A lysine projecting from a helix of the DUF1844 domain-containing protein lay at the heart of this site, where the heavy chain (HC) and light chain (LC) of an antibody Fv both met it.

Target sequence: MTDEEKTAADAPLPGGNFRLFVQKLGYQALISMGLLDNPITNERSSNLSHAESIIDDLRMLRDKTAGNLEKDEKEHIEKVVSDLQHHFVTLQQKAGSES

Starting design: VH: EVQLQQSGPELVQPGASVKISCKTSGYKINEFEEHWVKQSHGKSLEWIGGIYLDEPGWSYKQSFKDKATLTVDKSSSTAYMELNSLTSEDSAVYYCATLFVGYWGQGTLVTVSA VL: DILLTQSPAILSVSPGERVSFSCRASQSRGPLFHWFQQRINGSPRLLIEYIAFFQSGIPSRFSGSGSGTDFTLTINSVESEDIADYYCQQFNGSSSTFGSGTKLEIK

Modelled complex:
Amino acid sequence: MTDEEKTAADAPLPGGNFRLFVQKLGYQALISMGLLDNPITNERSSNLSHAESIIDDLRMLRDKTAGNLEKDEKEHIEKVVSDLQHHFVTLQQKAGSES
Amino acid sequence: EVQLQQSGPELVQPGASVKISCKTSGYKINEFEEHWVKQSHGKSLEWIGGIYLDEPGWSYKQSFKDKATLTVDKSSSTAYMELNSLTSEDSAVYYCATLFVGYWGQGTLVTVSA
Amino acid sequence: DILLTQSPAILSVSPGERVSFSCRASQSRGPLFHWFQQRINGSPRLLIEYIAFFQSGIPSRFSGSGSGTDFTLTINSVESEDIADYYCQQFNGSSSTFGSGTKLEIK
Repeated sequence: MTDEEKTAADAPLPGGNFRLFVQKLGYQALISMGLLDNPITNERSSNLSHAESIIDDLRMLRDKTAGNLEKDEKEHIEKVVSDLQHHFVTLQQKAGSES
Repeated sequence: EVQLQQSGPELVQPGASVKISCKTSGYKINEFEEHWVKQSHGKSLEWIGGIYLDEPGWSYKQSFKDKATLTVDKSSSTAYMELNSLTSEDSAVYYCATLFVGYWGQGTLVTVSA
Repeated sequence: DILLTQSPAILSVSPGERVSFSCRASQSRGPLFHWFQQRINGSPRLLIEYIAFFQSGIPSRFSGSGSGTDFTLTINSVESEDIADYYCQQFNGSSSTFGSGTKLEIK
């Protein structure tokens, strides 16, 4: 059935509520970029203006929390912002070249 | 297409164990969260616990710590929940879900016969 | 754990009426607050996330509001497809809690 299983521990999720909140915004940005299916329609659609707004919010959150995050929280939001920015720029370039 | 495909219904005897699977597909992000939710007939939803496929860091509702064991198999992108020492109070539909994104499995009916 | 109290348990309304679902948290635990809809024989689906934001594809007649410990889901003009159970949910860092649910009926 399975060749490798990891058992859940009785510990809080890494990064707690902050990490979960950042991850949630990341999912919404991916949905808005059309990189993840919309869970209501089961289809993809793009709204790059909305995605940009979410990414800007995440960058503001990263900047305003600087110096006050645990290591896991800091690493996670930095990775999420970086990944989303790369996706966004790639999609912007694609849209510009195809128009 | 995003899918959370759960294993089929289970009819089991009191005292037995059951292991429910939830196979995920269509995800292309580096992080996954997986939650399990119980719904007894005619009752509300009850969170059991959550697990990340790529990182250790999960938690259980206190009342489920001795009842449920959550595991993942990264190579198959499948999450599992094992319920032990089953009683009639464990009869319910069990869902796997990504609660933050909103993808839900179809549910697995577990019936514990007297 | 946070207790989420939904009231009333049952709402019976006529088509076209405005209806509001109430959810009160025993403690304020931040912005990870959601509303879910569950039609008969269906899986729950996410309607409103982060208190007042909804997924694309949710009808505009749905809205959410609230802060602190008091949260509201509103349907401005109820339609027959809205017959369902509605649940609030909140994460608390290490755990999650669902409300008791409110059943919407059309009379």

All structures and binding outcomes here were computed predictions, and none was measured in an assay. Numbering runs sequentially along each chain; binder residues carry HC or LC, and unprefixed residues belong to the target.

That lysine, Lys24, formed a salt bridge with LC Glu49 and hydrogen bonds with LC His34 and the backbone of HC Phe100. Nearby, Leu20 and Tyr27 offered hydrophobic surface. The target's N-terminal tail ran along the HC framework, while its loop from Asp37 to Ile40 met both chains.

## Mutant 1: HC 103, LC 94

Swapping HC tyrosine 103 to serine and LC serine 94 to valine lowered predicted affinity. The tyrosine had rested on Pro39 and hydrogen-bonded to the Asp37 backbone, while LC Ser94 had touched Pro12. The mutant could not be placed reliably. Serine probably lacked the reach of the aromatic ring, although either swap could have been responsible.

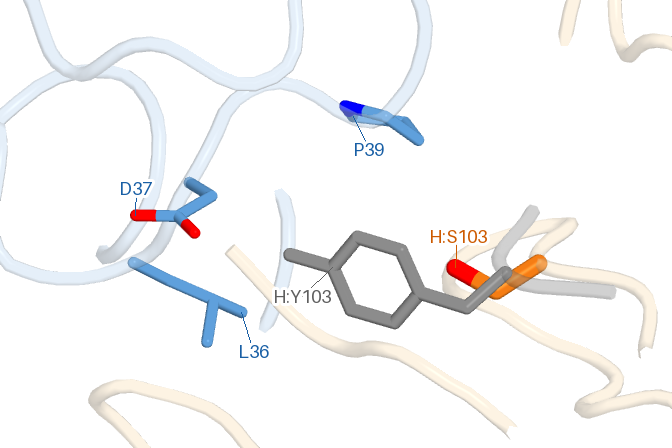
HC tyrosine 103 (gray) to serine (orange), overlaid on the earlier pose, with target Leu36, Asp37 and Pro39 in blue. In every panel, a dashed line is a polar contact in that particular model; the text counts only contacts that most of the models share.

## Mutant 2: HC 57, LC 31 and 49

With HC glycine 57 to leucine, LC proline 31 to serine and LC glutamate 49 to arginine, computed binding went down. Of the original three, only the framework glutamate had been firmly engaged, pairing with Lys24 and hydrogen-bonding to Gln28. Arginine would set one positive charge against another, a likely explanation that the mutant's uncertain structure could not confirm.

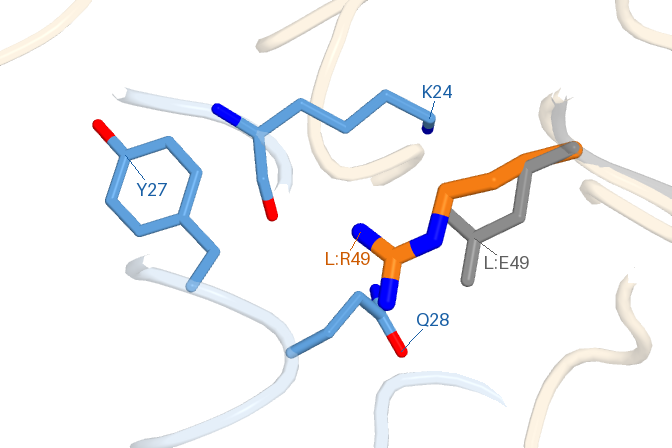
LC glutamate 49 to arginine, overlaid on the earlier pose beside Lys24, Tyr27 and Gln28.

## Mutant 3: HC 51 and 52

A mutant combining HC isoleucine 51 to serine and HC tyrosine 52 to lysine was predicted to bind more weakly. In CDR-H2, the isoleucine had covered Ala8, and the tyrosine Leu13 and Leu20. No dependable new pose emerged, but polar replacements presumably suited these nonpolar partners poorly.

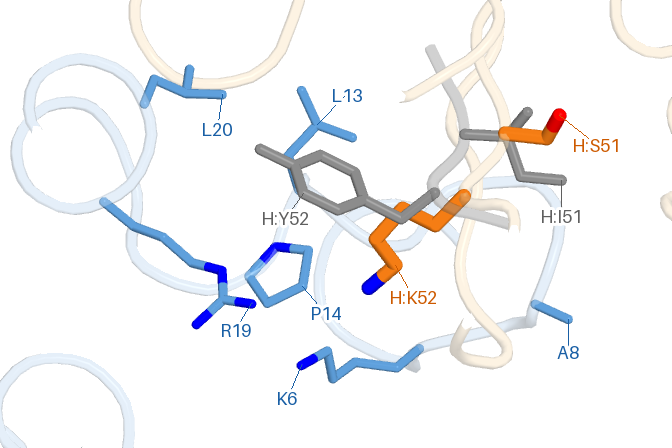
HC isoleucine 51 to serine and HC tyrosine 52 to lysine, with Ala8, Leu13 and Leu20.

## Mutant 4: LC 93

Predicted affinity rose on swapping LC glycine 93 to aspartate. This CDR-L3 position kept its backbone hydrogen bond to Asn17, added a backbone-to-backbone bond with Leu13, and settled against Gly16 and Asn17. LC Pro31 also reached Asn17 and Leu20, while LC Tyr50 left Phe21. No salt bridge appeared, so the gain probably came from a closer fit where the tail entered the helix. This mutant replaced the starting design as the current lead.

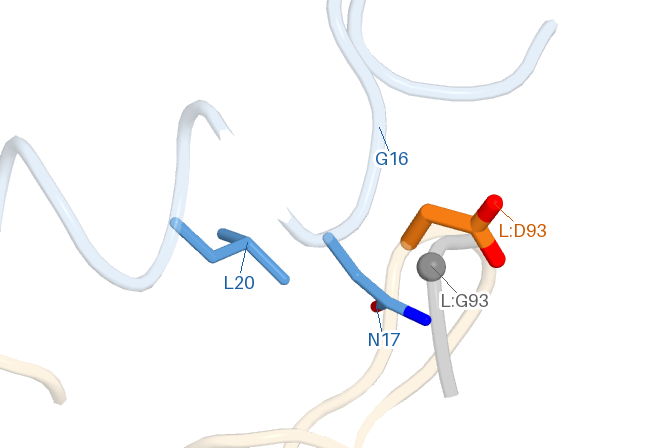
LC glycine 93 to aspartate, with Gly16, Asn17 and Leu20.

## Mutant 5: HC 52 and 55, LC 34

Together, HC tyrosine 52 to serine, HC glutamate 55 to aspartate and LC histidine 34 to tryptophan reduced computed binding. The shorter acid still paired with Arg19. Serine, however, lost the contact with Leu13, and tryptophan lost the hydrogen bond to Lys24, making those two swaps the likelier causes.

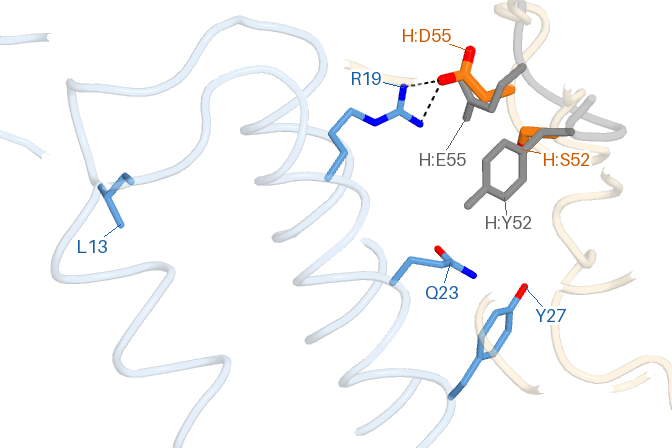
HC glutamate 55 to aspartate and HC tyrosine 52 to serine, with Leu13, Arg19 and Gln23.

## Mutant 6: HC 56 and 58

Predicted affinity fell with HC proline 56 to alanine and HC tryptophan 58 to phenylalanine. The proline had only grazed Pro14, and alanine made no lasting contact. The tryptophan had lain against Leu13 and Leu20, whereas phenylalanine merely brushed Ala11 and Leu13. The smaller ring may have left this hydrophobic patch less well covered.

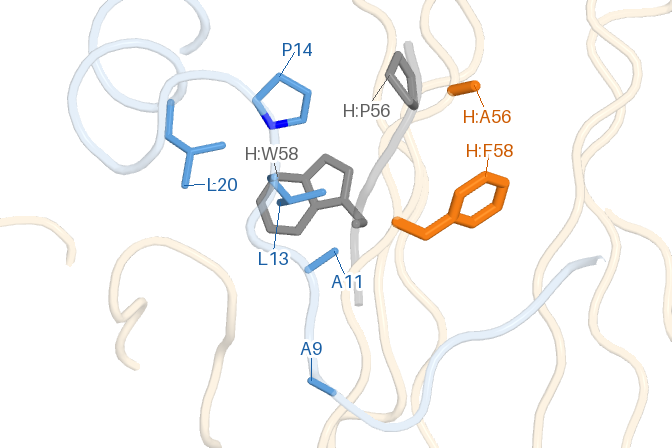
HC tryptophan 58 to phenylalanine and HC proline 56 to alanine, with Ala11, Leu13, Pro14 and Leu20.

## Mutant 7: HC 32

Swapping HC phenylalanine 32 to valine left computed binding about the same. This CDR-H1 position kept Tyr27 but lost Leu36, while HC Glu33 gained a backbone hydrogen bond to Tyr27. The changes may have offset each other, and the current lead stood.

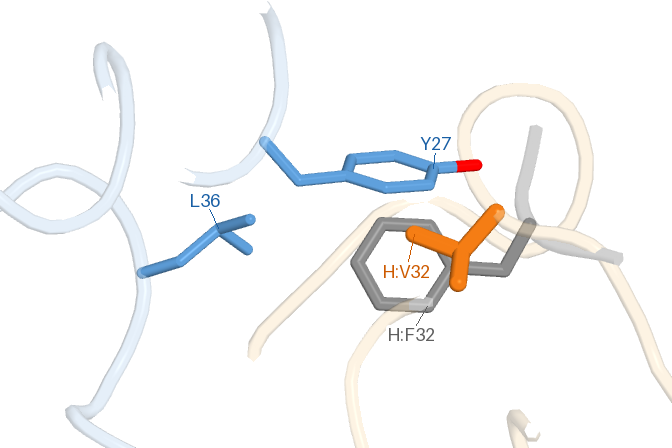
HC phenylalanine 32 to valine, with Tyr27 and Leu36.

## Mutant 8: LC 56

Predicted affinity held steady after LC serine 56 to methionine. A backbone hydrogen bond from CDR-L2 to Asn38 gave way to glancing contacts with Asn38 and Ile40, and elsewhere HC Ser59 paired its backbone with that of Ala9. The longer side chain apparently found little to bury itself against, and it was not kept.

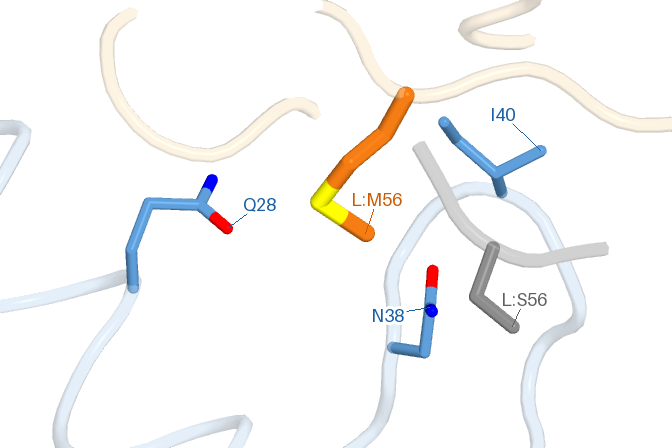
LC serine 56 to methionine near Gln28, Asn38 and Ile40, with the earlier binder overlaid on the new pose.

## Mutant 9: HC 100 and 102

With HC phenylalanine 100 to valine and HC glycine 102 to proline, the Fv was predicted to bind more tightly. Valine traded Leu20 for packing against Lys24, retaining Gln23, Tyr27 and the backbone hydrogen bond to Lys24. Proline, like glycine, scarcely met the target, but HC Tyr52 now lay against Gln23 and hydrogen-bonded to it. The compact valine may have fitted the helix better, or proline may have stiffened CDR-H3. Both entered the current lead.

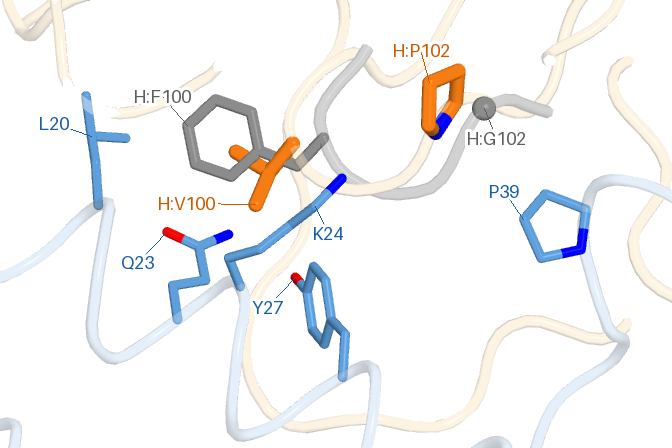
HC phenylalanine 100 to valine and HC glycine 102 to proline, with Leu20, Gln23, Lys24, Tyr27 and Pro39.

## Mutant 10: HC 100, LC 52

Computed binding dropped sharply with HC valine 100 to asparagine and LC alanine 52 to phenylalanine. Valine had fitted against Gln23, Lys24 and Tyr27, while alanine had just reached Gln28. The new arrangement was uncertain. Burying a polar amide could have been costly, as could crowding a ring in beside Gln28.

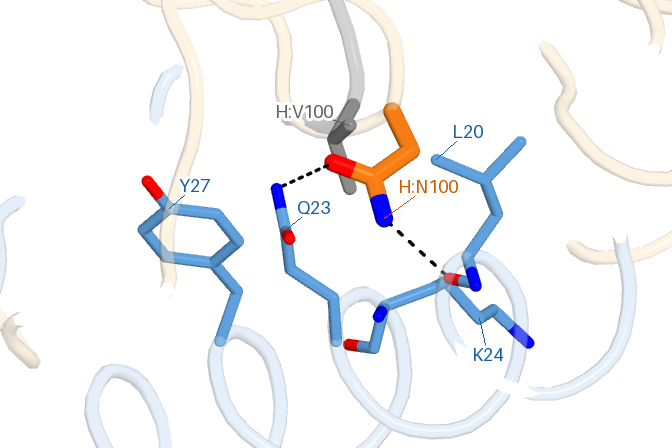
HC valine 100 to asparagine, with Leu20, Gln23, Lys24 and Tyr27.

## Mutant 11: LC 32

The single swap of LC leucine 32 to proline caused a large fall in predicted affinity. Leucine had pressed against Lys24, which proline hardly reached. LC Phe53 picked up contact with the lysine, but HC contacts with Ala11, Gln23 and Asp37 were lost, and HC Glu55 approached the like-charged Asp72. Proline restricts the backbone and lacks an amide hydrogen, so it may have reshaped CDR-L1 and shifted the wider interface.

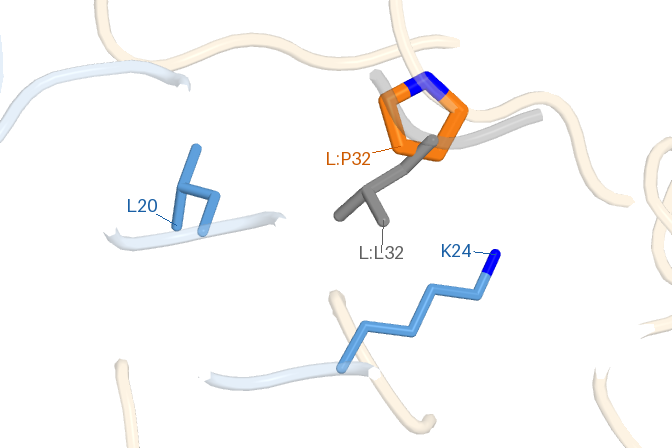
LC leucine 32 to proline, with Leu20 and Lys24.

## Mutant 12: HC 30 and 57

HC asparagine 30 to threonine and HC glycine 57 to serine made little difference to computed binding. Neither residue at HC 30 engaged the target steadily. Serine replaced several faint tail contacts with a firmer one at Pro14, while HC Leu53 lost a backbone hydrogen bond to Lys6. Neither swap was retained.

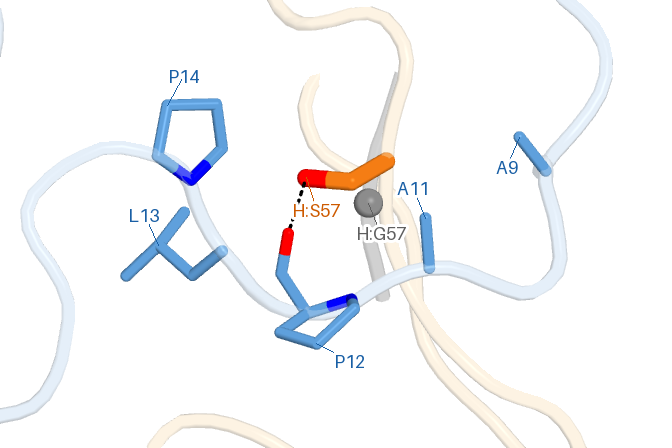
HC glycine 57 to serine, with Ala9, Ala11, Pro12 and Pro14.

## Mutant 13: HC 31

After HC glutamate 31 to leucine, predicted affinity was essentially unchanged. Both residues made a backbone hydrogen bond to Tyr27, which may explain why such different side chains were tolerated. HC Trp58 lost its backbone bond with Ala11. The current lead kept glutamate.

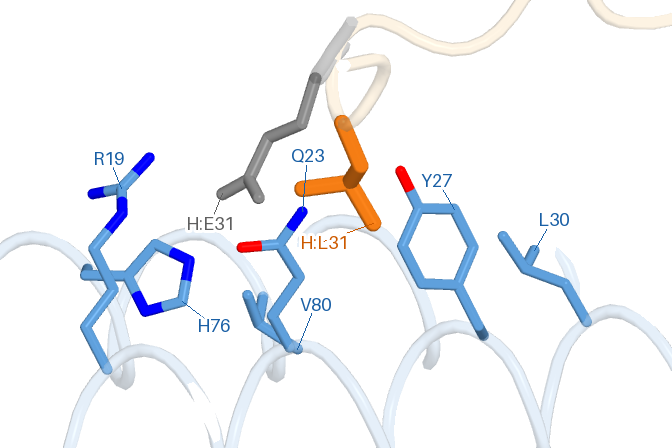
HC glutamate 31 to leucine, with Arg19, Gln23, Tyr27 and His76.

## Mutant 14: HC 26, 32 and 56

Computed binding went up with HC glycine 26 to isoleucine, HC phenylalanine 32 to valine and HC proline 56 to alanine. Isoleucine packed against Leu36, which glycine had only skimmed. Valine lightly touched Tyr27, where phenylalanine had by then lost steady contact, and alanine left Pro14 for slight contacts from Thr7 to Ala9. HC Asn30 also gained Leu30, and HC Tyr80 gained Glu5. Covering Leu36 was a plausible benefit, though no mutant isolated it. All three swaps joined the current lead.

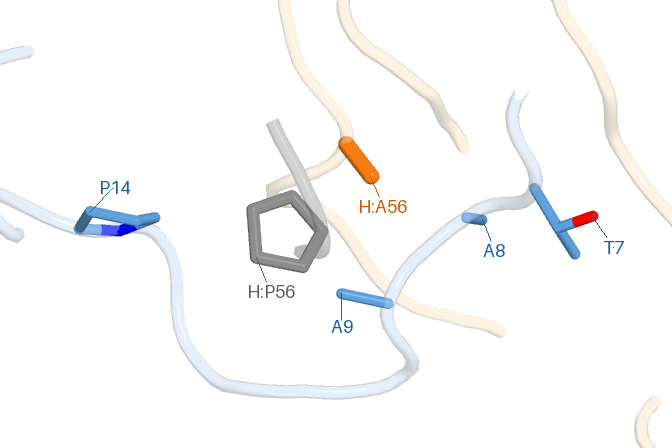
HC proline 56 to alanine, with Thr7, Ala8, Ala9 and Pro14.

## Mutant 15: HC 58 and 100, LC 93

Combining HC tryptophan 58 to phenylalanine, HC valine 100 to histidine and LC aspartate 93 to isoleucine gave an Fv predicted to bind far more weakly. Phenylalanine moved from Leu13 to Ala9, Asp10 and Ala11. Histidine touched Leu20 and Lys24 but gave up Gln23, Tyr27 and the backbone bond to Lys24. Isoleucine found Leu13 and Leu20 but lost the hydrogen bonds to Leu13 and Asn17. The new packing apparently could not repay these losses.

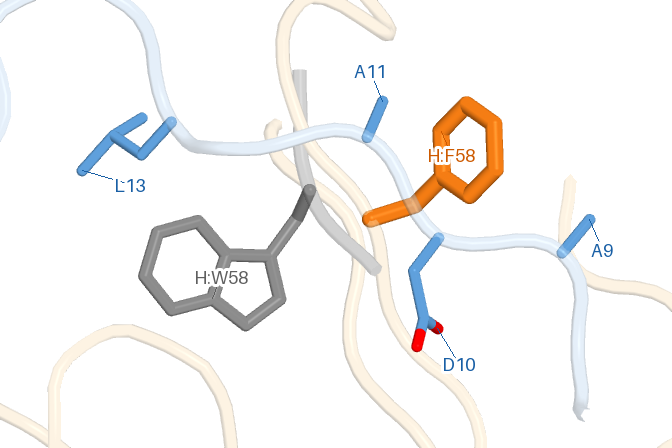
HC tryptophan 58 to phenylalanine, with Ala9, Asp10, Ala11 and Leu13.

## Mutant 16: HC 56 and 101, LC 49

With HC alanine 56 to glutamate, HC valine 101 to tryptophan and LC glutamate 49 to tryptophan, predicted affinity fell steeply. The alanine had been peripheral, but HC Val101 had nestled among Lys24, Tyr27 and Pro39, and LC Glu49 had bonded to Lys24 and Gln28. No reliable pose was found. Two bulky rings probably crowded the lysine, which also lost its charge partner.

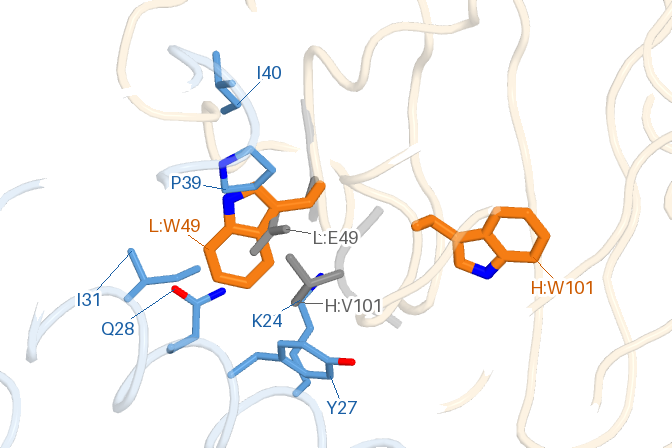
HC valine 101 to tryptophan and LC glutamate 49 to tryptophan, overlaid on the earlier pose beside Lys24, Tyr27, Gln28 and Pro39.

## What the target wanted

Mutant 14 was the best design overall, predicted to bind far more tightly than the start. It carried HC Ile26, HC Val32, HC Ala56, HC Val100, HC Pro102 and LC Asp93.

Final design: VH: EVQLQQSGPELVQPGASVKISCKTSIYKINEVEEHWVKQSHGKSLEWIGGIYLDEAGWSYKQSFKDKATLTVDKSSSTAYMELNSLTSEDSAVYYCATLVVPYWGQGTLVTVSA VL: DILLTQSPAILSVSPGERVSFSCRASQSRGPLFHWFQQRINGSPRLLIEYIAFFQSGIPSRFSGSGSGTDFTLTINSVESEDIADYYCQQFNDSSSTFGSGTKLEIK

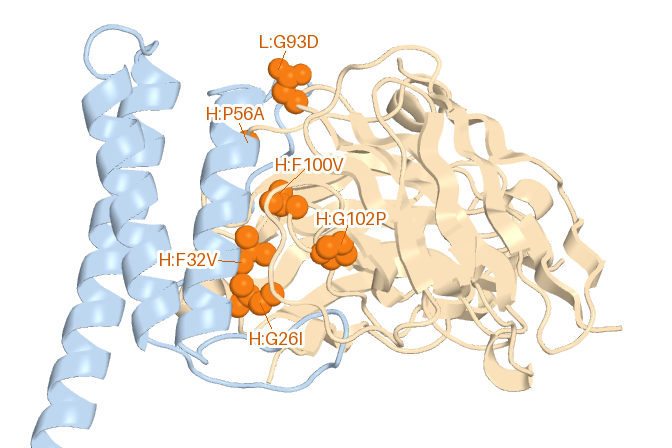
The final complex, with the target pale blue, the binder pale orange and side chains that differ from the start as orange spheres.

The predictions favored enclosing Lys24 with an acid at LC 49, a hydrogen-bonding histidine at LC 34, leucine at LC 32 and compact hydrophobic side chains at HC 100 and 101, which also covered Tyr27. Near the start of the helix, they favored aspartate at LC 93 against Gly16 and Asn17, the only gain traced to a single swap. Large aromatics at HC 52 and 58 covered Leu13, and either acid at HC 55 reached Arg19.

On the flanks, the favored design placed HC Ile26 on Leu36 and HC Tyr103 on Asp37 and Pro39, and kept the HC framework paired with the tail's backbone. HC 31, HC 32 and LC 56 tolerated the swaps tried.

The clearest thing to avoid was proline at LC 32. Less directly, because the swaps came in groups, the predictions argued against positive charge or extra bulk beside Lys24, polar side chains at HC 100, and trimming the aromatics at HC 52, 58 and 103.